Mutational analysis of a minibinder against a Rachicladosporium SnoaL-like protein

A tryptophan on a β-strand marks the binding site of the target, a SnoaL-like domain-containing protein from Rachicladosporium. From there, a sheet bearing aromatic residues and glycines extends to acidic loops and a largely nonpolar helical patch. Nothing was tested at the bench: all structures and effects on binding are computed.

Target sequence: MPTAQAFVHDGNWDGETDGNQAMKFMGNYTRNYVDNRDFMKADAKIFDKWHTKDFVFQKSDGTRTSGADDTTKALQEVYAIFSGGHKHRPTSLACWEEKDGSITMFGHAKVYVGFEGHDKTITDDDGDKWNAVMEGGFRFWYVKDGSGVDGIKIKETRIYADPMPAIGYALKNGILSPKDLGLA

Starting binder sequence: HRDFEDDDELVDEAISEVVRDAEAYERAYRRAWRSLYRGSDDADEDIADLRRAFRRFRRSFQDLFQLLRRLN

In silico complex, binder last:
Amino acid sequence: MPTAQAFVHDGNWDGETDGNQAMKFMGNYTRNYVDNRDFMKADAKIFDKWHTKDFVFQKSDGTRTSGADDTTKALQEVYAIFSGGHKHRPTSLACWEEKDGSITMFGHAKVYVGFEGHDKTITDDDGDKWNAVMEGGFRFWYVKDGSGVDGIKIKETRIYADPMPAIGYALKNGILSPKDLGLA
Amino acid sequence: HRDFEDDDELVDEAISEVVRDAEAYERAYRRAWRSLYRGSDDADEDIADLRRAFRRFRRSFQDLFQLLRRLN
Repeated sequence: MPTAQAFVHDGNWDGETDGNQAMKFMGNYTRNYVDNRDFMKADAKIFDKWHTKDFVFQKSDGTRTSGADDTTKALQEVYAIFSGGHKHRPTSLACWEEKDGSITMFGHAKVYVGFEGHDKTITDDDGDKWNAVMEGGFRFWYVKDGSGVDGIKIKETRIYADPMPAIGYALKNGILSPKDLGLA
Repeated sequence: HRDFEDDDELVDEAISEVVRDAEAYERAYRRAWRSLYRGSDDADEDIADLRRAFRRFRRSFQDLFQLLRRLN
């Protein structure tokens, strides 16, 4: 069943991804909620625009949160160290509708991160400069919801980042100490 | 040769491999993070294990992508 309707895409968001409901949604979500740090506003109306009320977020260590307050806090914690910002650039994406009308998505991305006050030597394909780049996998589940952006909402997100390029940079440059890792 | 039920089984198996590798990655992540925090003598080995688990997860994930591309 997934094989008959899978949408498969290589590379960044573009006109091809705009033609698929979940891909268009995720492109907008990535740009307008994640990369612009809308979760820093801690506003339930902003959260509910994108997510179901019972939304589940799973971090790379397997820990989970549910709902707006706990998930917003978890997102703030995940990205807090990146004082110079972050940008997600997809490299591979696939999604399909399930029999029940829900949508499953798998993706892989580069995650560019910045640290204020440190020289940036990595240039992305937009010409923006960064201190480190990680790779990460992600899984998304969506439900149809007429009140959601593009008629859907995210029900669950799981992330699987390789943190060591960013954490290694931060340790080398005195941005973090090993003790700081235990407080995260 | 193949029908859609056989393709669904292949995709389900590929998804199962991604899930197994994701779970192994989650365990390796927790172990590496703890070793770093504690300054354990095992920290270098646990970091290397985390990076291997991530690469295995990436490979099973790419296998799923290649399968989906071939079947579409």

The 72-residue binder lays two helices across this site. Each mutant is built on and compared with the reference, the best design so far, initially the starting sequence. Target residues are labelled as such; all others belong to the binder.

(1) Introducing Tyr29Leu/Phe65His is predicted to leave binding about the same. In helix 1, Leu29 keeps the tyrosine's contacts with target Ser60, Asp61 and Pro163. In helix 2, His65 gives up target Ala94 and Phe106 but meets target Val8 and hydrogen-bonds to target Asp10, perhaps offsetting the lost packing. The reference is unchanged.

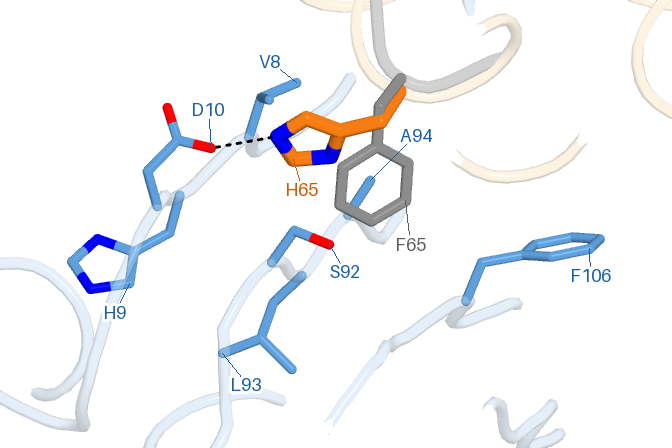
Phe65His near target Val8, Asp10, Ala94 and Phe106, with the old side chain gray, the new one orange and target residues blue. The close-ups each come from a single predicted structure, whose polar contacts are dashed; the text follows the consensus of the predictions, so the two can differ.

(2) Following Trp33Tyr/Arg51Asn, the modelled complex is less stable. In the reference, Trp33 rests against target Ile167 and Leu181 and hydrogen-bonds to the latter's backbone, while Arg51 in helix 2 forms a salt bridge with target Asp162. Shorter side chains could weaken either interaction, but the mutant cannot be placed reliably on the target.

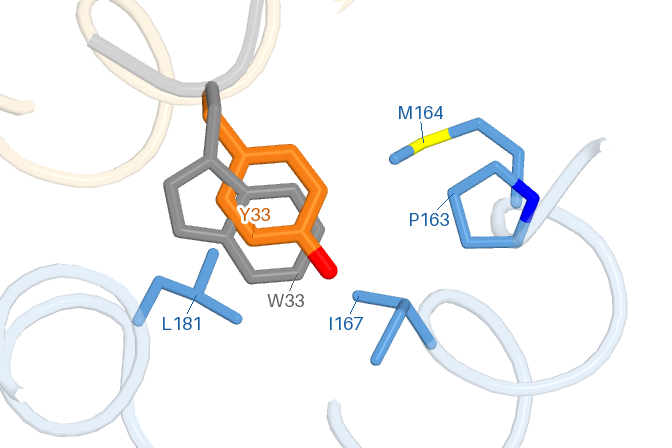
Trp33Tyr beside target Pro163, Met164, Ile167 and Leu181.

(3) The Arg51Asp/Phe54Leu mutant is expected to bind far less tightly than the reference. It puts a negative charge where arginine paired with target Asp162 and removes a ring that lay against target Glu135, Gly136 and Asp162. Without a dependable structure or the single mutants, the two effects cannot be separated.

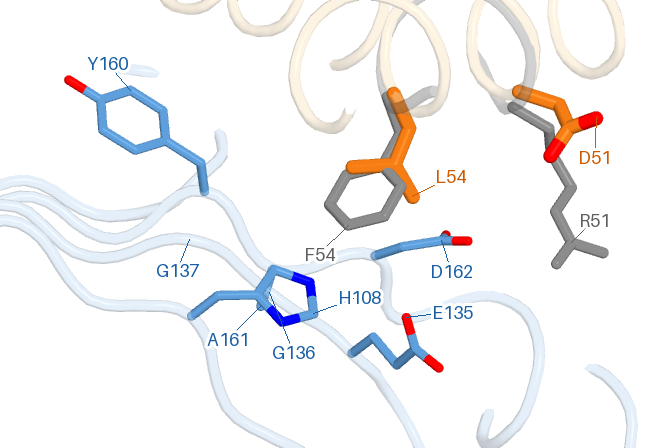
Arg51Asp/Phe54Leu with target Glu135, Gly136, Tyr160 and Asp162.

(4) Engineered into the reference, Tyr37Leu/Leu68Val loosens predicted binding. Tyr37 originally contacts target Lys179 and Gly182, and Leu68 contacts target Trp96 at the opposite end of the interface. Either smaller side chain might fall short of its partner, although the mutant's binding mode is uncertain.

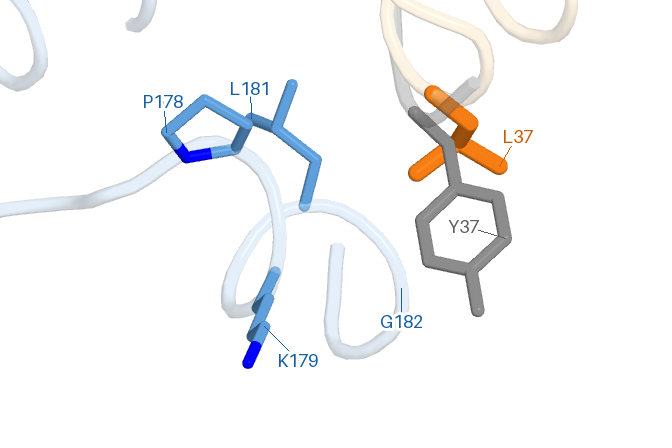
Tyr37Leu near target Lys179, Leu181 and Gly182.

(5) Introducing Asp7Asn/Tyr37Arg leaves computed binding essentially intact. Asp7 only grazes target Thr3, and Asn7 makes no lasting contact. Arg37 retains target Gly182 while losing target Lys179, suggesting that a ring is dispensable here. Neither mutation is kept.

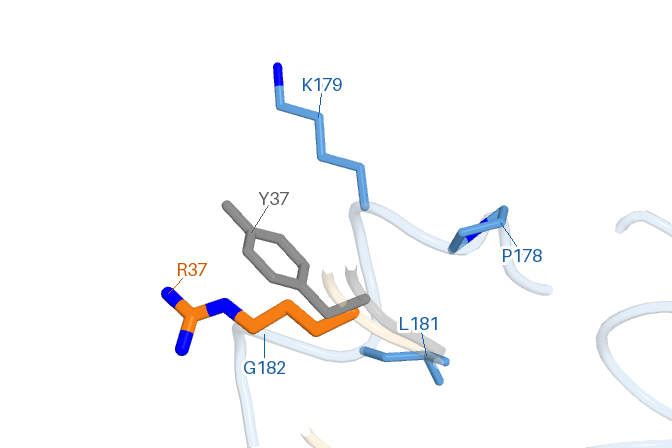
Tyr37Arg near target Pro178, Lys179 and Gly182.

(6) Following Leu64Lys, the complex is predicted to be less stable. Leu64, in helix 2, sits against target Phe106. No reliable arrangement emerges for the mutant, but the cost of burying a charge beside an aromatic ring is a plausible cause.

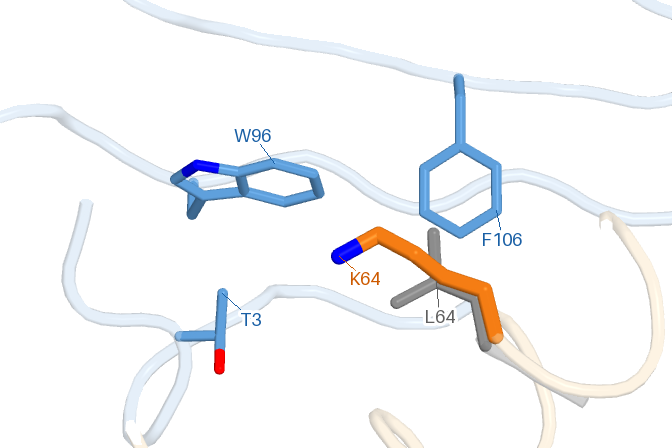
Leu64Lys with target Thr3, Trp96 and Phe106.

(7) The Phe54His/Arg58Met mutant is expected to bind more tightly than the reference. His54 stays against target Glu135 and Asp162 and adds a hydrogen bond to the backbone of target Tyr160. Met58 forfeits the salt bridge to target Glu135, keeps target His108 and picks up target Gly136. A polar ring may suit the exposed backbone, and a flexible nonpolar chain the glycine surface, though neither is tested separately. This mutant becomes the reference.

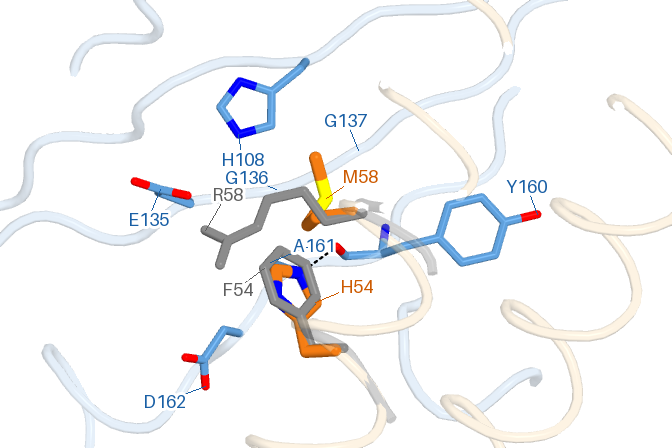
Phe54His/Arg58Met with target His108, Glu135, Gly136 and Tyr160.

(8) Engineered into the new reference, Arg51Ser greatly loosens predicted binding. Serine is too short to reproduce arginine's packing against target Met164 and has no charge to pair with target Asp162. The mutant's placement is unresolved, but this single mutation shows that Arg51 matters in the present background.

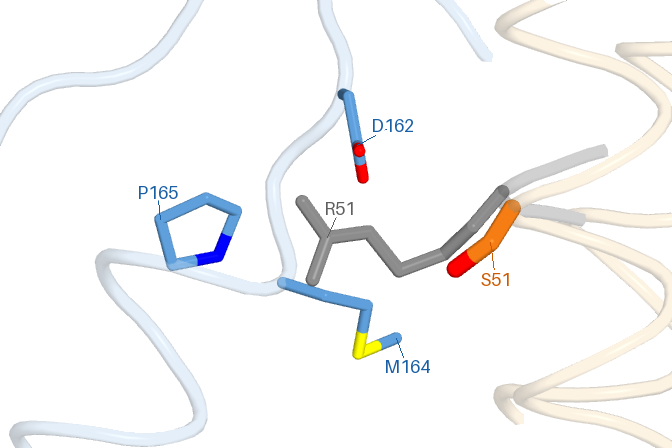
Arg51Ser beside target Asp162, Met164 and Pro165.

(9) Introducing Asp8Gly/Phe65Ser is predicted to lower binding. Gly8 loses a hydrogen bond to the backbone of target Thr3. Ser65 only brushes the target, whereas phenylalanine covered target Ser92, Leu93, Ala94, Phe106 and Gly107. The distant Trp33 also loses its hydrogen bond. Uncovering the sheet and placing glycine in a helix could both contribute.

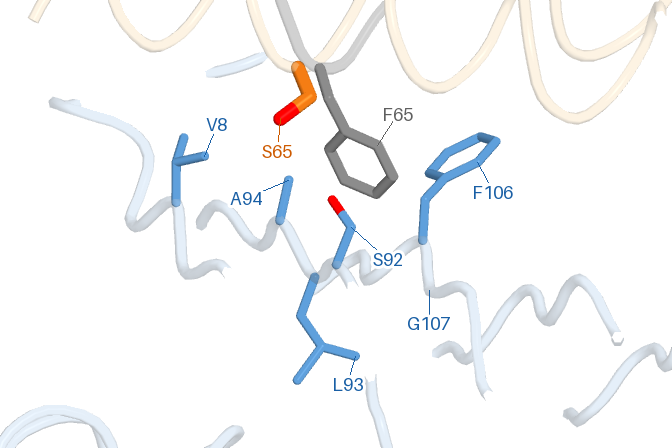
Phe65Ser with target Ser92, Leu93, Ala94 and Phe106.

(10) Following Phe65Val/Arg69Lys, the modelled complex is less stable. Lys69 preserves arginine's contact with target Val8 and its salt bridge to target Asp10, but Val65 scarcely reaches the sheet. The missing ring is thus the likelier cause, although it is not isolated.

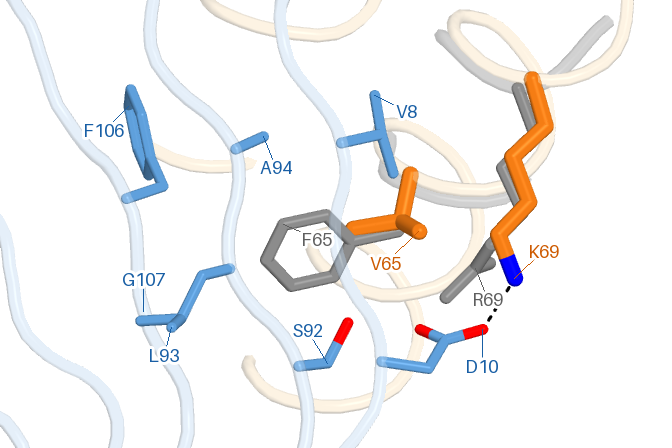
Phe65Val/Arg69Lys with target Val8, Asp10, Ser92 and Phe106.

(11) The Tyr29Lys/Leu68Ile mutant is expected to bind far less tightly than the reference. Lysine brings a charge to where tyrosine lay against target Ser60, Asp61 and Pro163, and isoleucine alters the branching of a side chain that met target Trp96. Either could disrupt packing, but no trustworthy structure shows how.

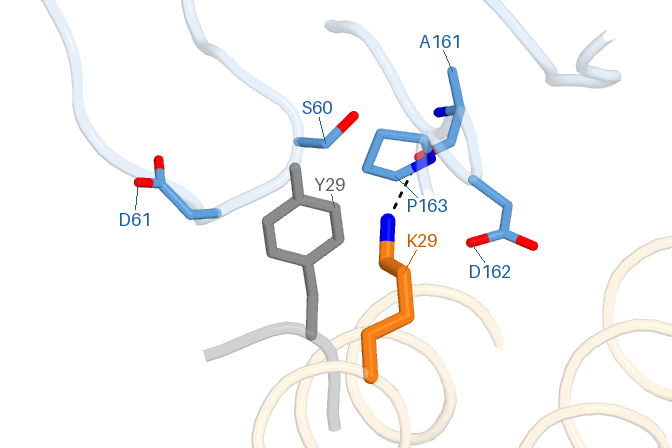
Tyr29Lys near target Ser60, Asp61 and Pro163.

(12) Engineered into the reference, Leu68Met loosens computed binding. Methionine still meets target Trp96, and the only contact lost is between Ile15 and target Phe106. Leucine's shape may fit the indole better, but the contacts explain little.

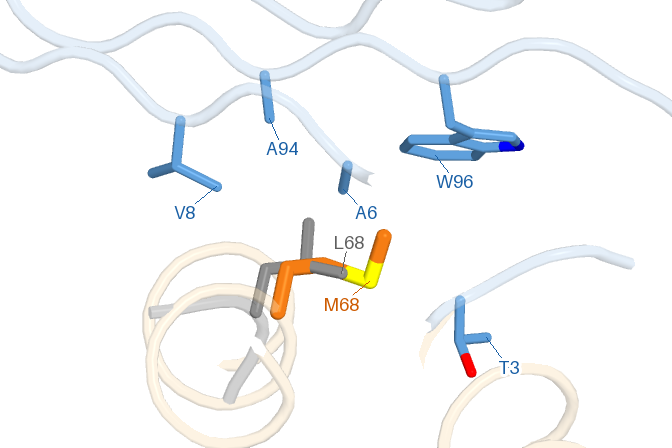
Leu68Met with target Val8, Ala94 and Trp96.

(13) Introducing Tyr37Arg/Met58Ala is predicted to lower binding. Arg37 keeps target Leu181 and Gly182 but loses target Lys179, while Ala58 loses target Gly136 and hardly reaches target His108. Since Tyr37Arg is tolerated in mutant 5, truncation at position 58 is the more probable cause, though the backgrounds differ.

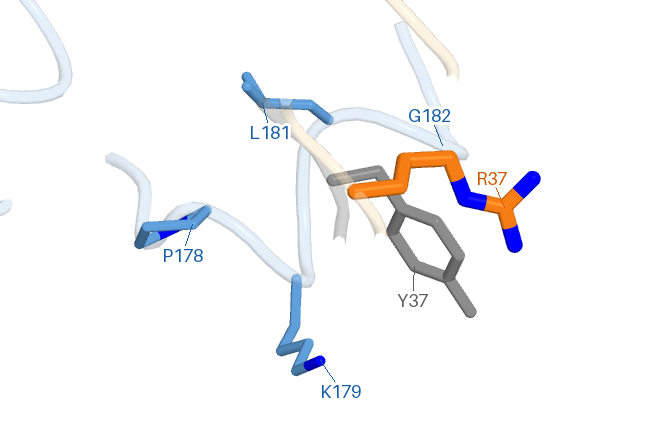
Tyr37Arg beside target Lys179, Leu181 and Gly182.

(14) Following Asp12Arg/Ile15Val, the modelled complex is more stable. In helix 1, Arg12 settles against target Met1, which aspartate only skimmed, and the smaller Val15 maintains contact with target Trp96 and Phe106. Longer reach at one position or an easier fit at the other could account for the gain. Both mutations are carried forward.

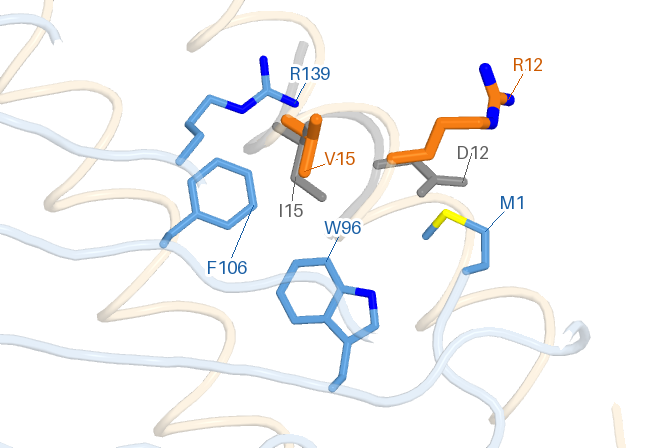
Asp12Arg/Ile15Val with target Met1, Trp96 and Phe106.

(15) Taken alone, Leu64Phe is expected to make binding far weaker than in the reference. The ring touches target Trp96 as well as target Phe106, but Leu68 loses that tryptophan, Arg12 loses target Met1, and Asn72 loses its hydrogen bond to the backbone of target Ala6. The added bulk appears to displace other parts of the interface.

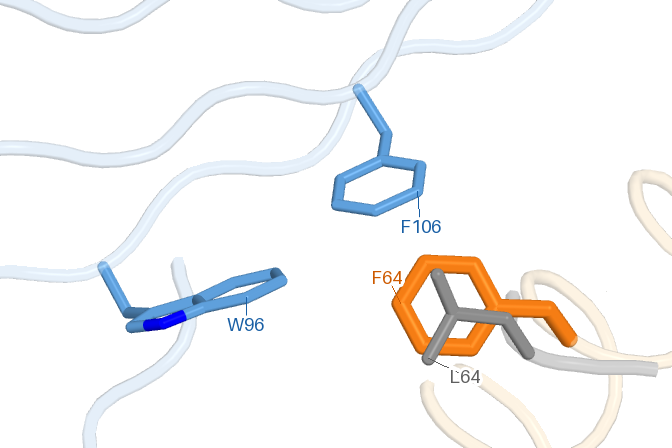
Leu64Phe beside target Trp96 and Phe106.

(16) Engineered into the reference, Leu50Met tightens predicted binding. Both side chains reach from helix 2 to target Pro163 and Met164, so the local contacts do not explain the gain. Flexible methionine may let the helices seat better, as Asp8 gains a hydrogen bond to the backbone of target Thr3 and Glu26 meets target Tyr160. The mutation is retained.

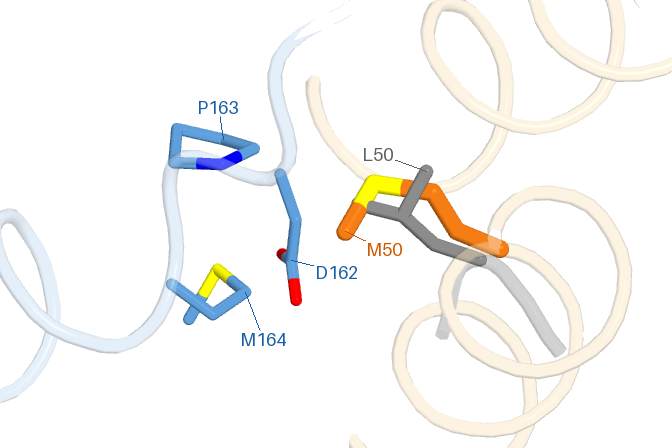
Leu50Met with target Asp162, Pro163 and Met164.

(17) Introducing Phe57Leu is predicted to raise binding. Leu57 keeps target Tyr160 and gives up target Gly137, while Val18, Glu26 and His54 gain contacts with target Phe106, Asp61 and Glu135, respectively. A smaller side chain in mid-helix 2 may allow both helices to approach more closely. This mutant becomes the reference.

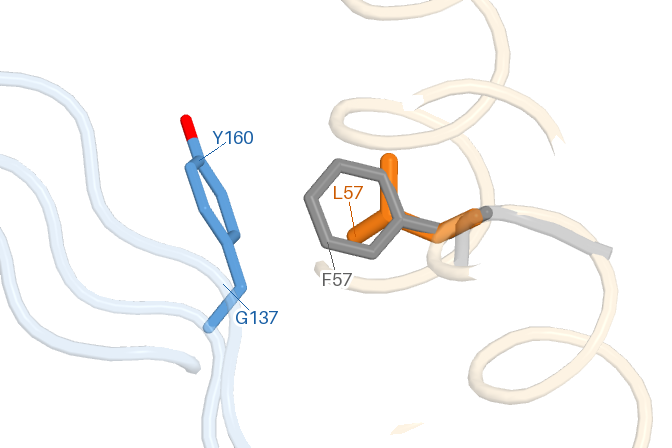
Phe57Leu beside target Gly137 and Tyr160.

(18) Following Tyr37Ser/Arg51Asp, the modelled complex is about equally stable. Ser37 retains only target Leu181, and Asp51 replaces the salt bridge with a like charge near target Asp162. Trp33 and Leu36 gain contact with target Met164, which may compensate, but the contacts do not really explain the contrast with mutants 3 and 8. The need for Arg51 seems to depend on the surrounding sequence. The reference is unchanged.

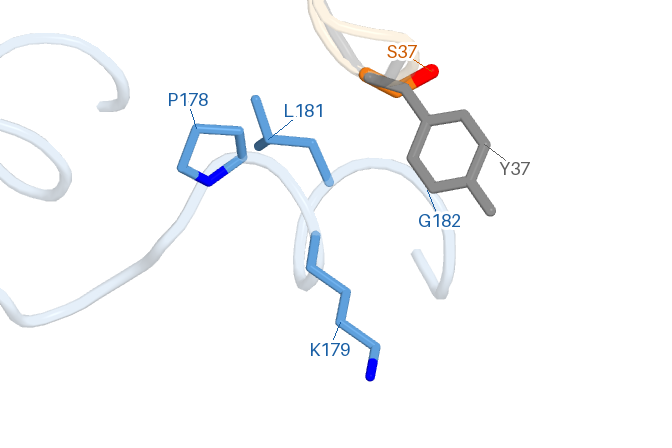
Tyr37Ser near target Lys179, Leu181 and Gly182.

The best design overall is mutant 17, which carries Asp12Arg/Ile15Val/Leu50Met/Phe54His/Phe57Leu/Arg58Met and is predicted to bind far better than the starting design.

Final binder sequence: HRDFEDDDELVREAVSEVVRDAEAYERAYRRAWRSLYRGSDDADEDIADMRRAHRRLMRSFQDLFQLLRRLN

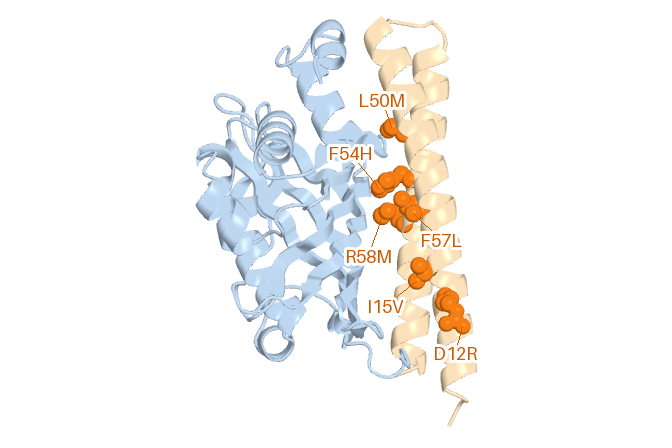
The final complex, with the target pale blue, the binder pale orange and side chains that differ from the start as orange spheres.

The predictions favor a binder that covers the target's aromatic residues with moderately sized aliphatic side chains: Val15, Leu64 and Leu68 around target Trp96 and Phe106, and Leu57 against target Tyr160. The small residues of the sheet are covered by Phe61 and a ring at position 65, either phenylalanine or, in one double mutant, histidine. Met50 is favored against target Pro163 and Met164, as is the His54/Met58 pair near target Glu135. Tyr25, Arg30 and Trp33 supply hydrogen bonds to the target backbone, though none is tested alone. Arginine remains the safer choice at position 51, even if one background does without it, while position 37 appears more permissive.

The predictions disfavor lysine or a bulky ring at position 64 and replacement of Leu68 by methionine. On the less direct evidence of double mutants, they also disfavor β-branched residues at 68 and small side chains at 58 or 65.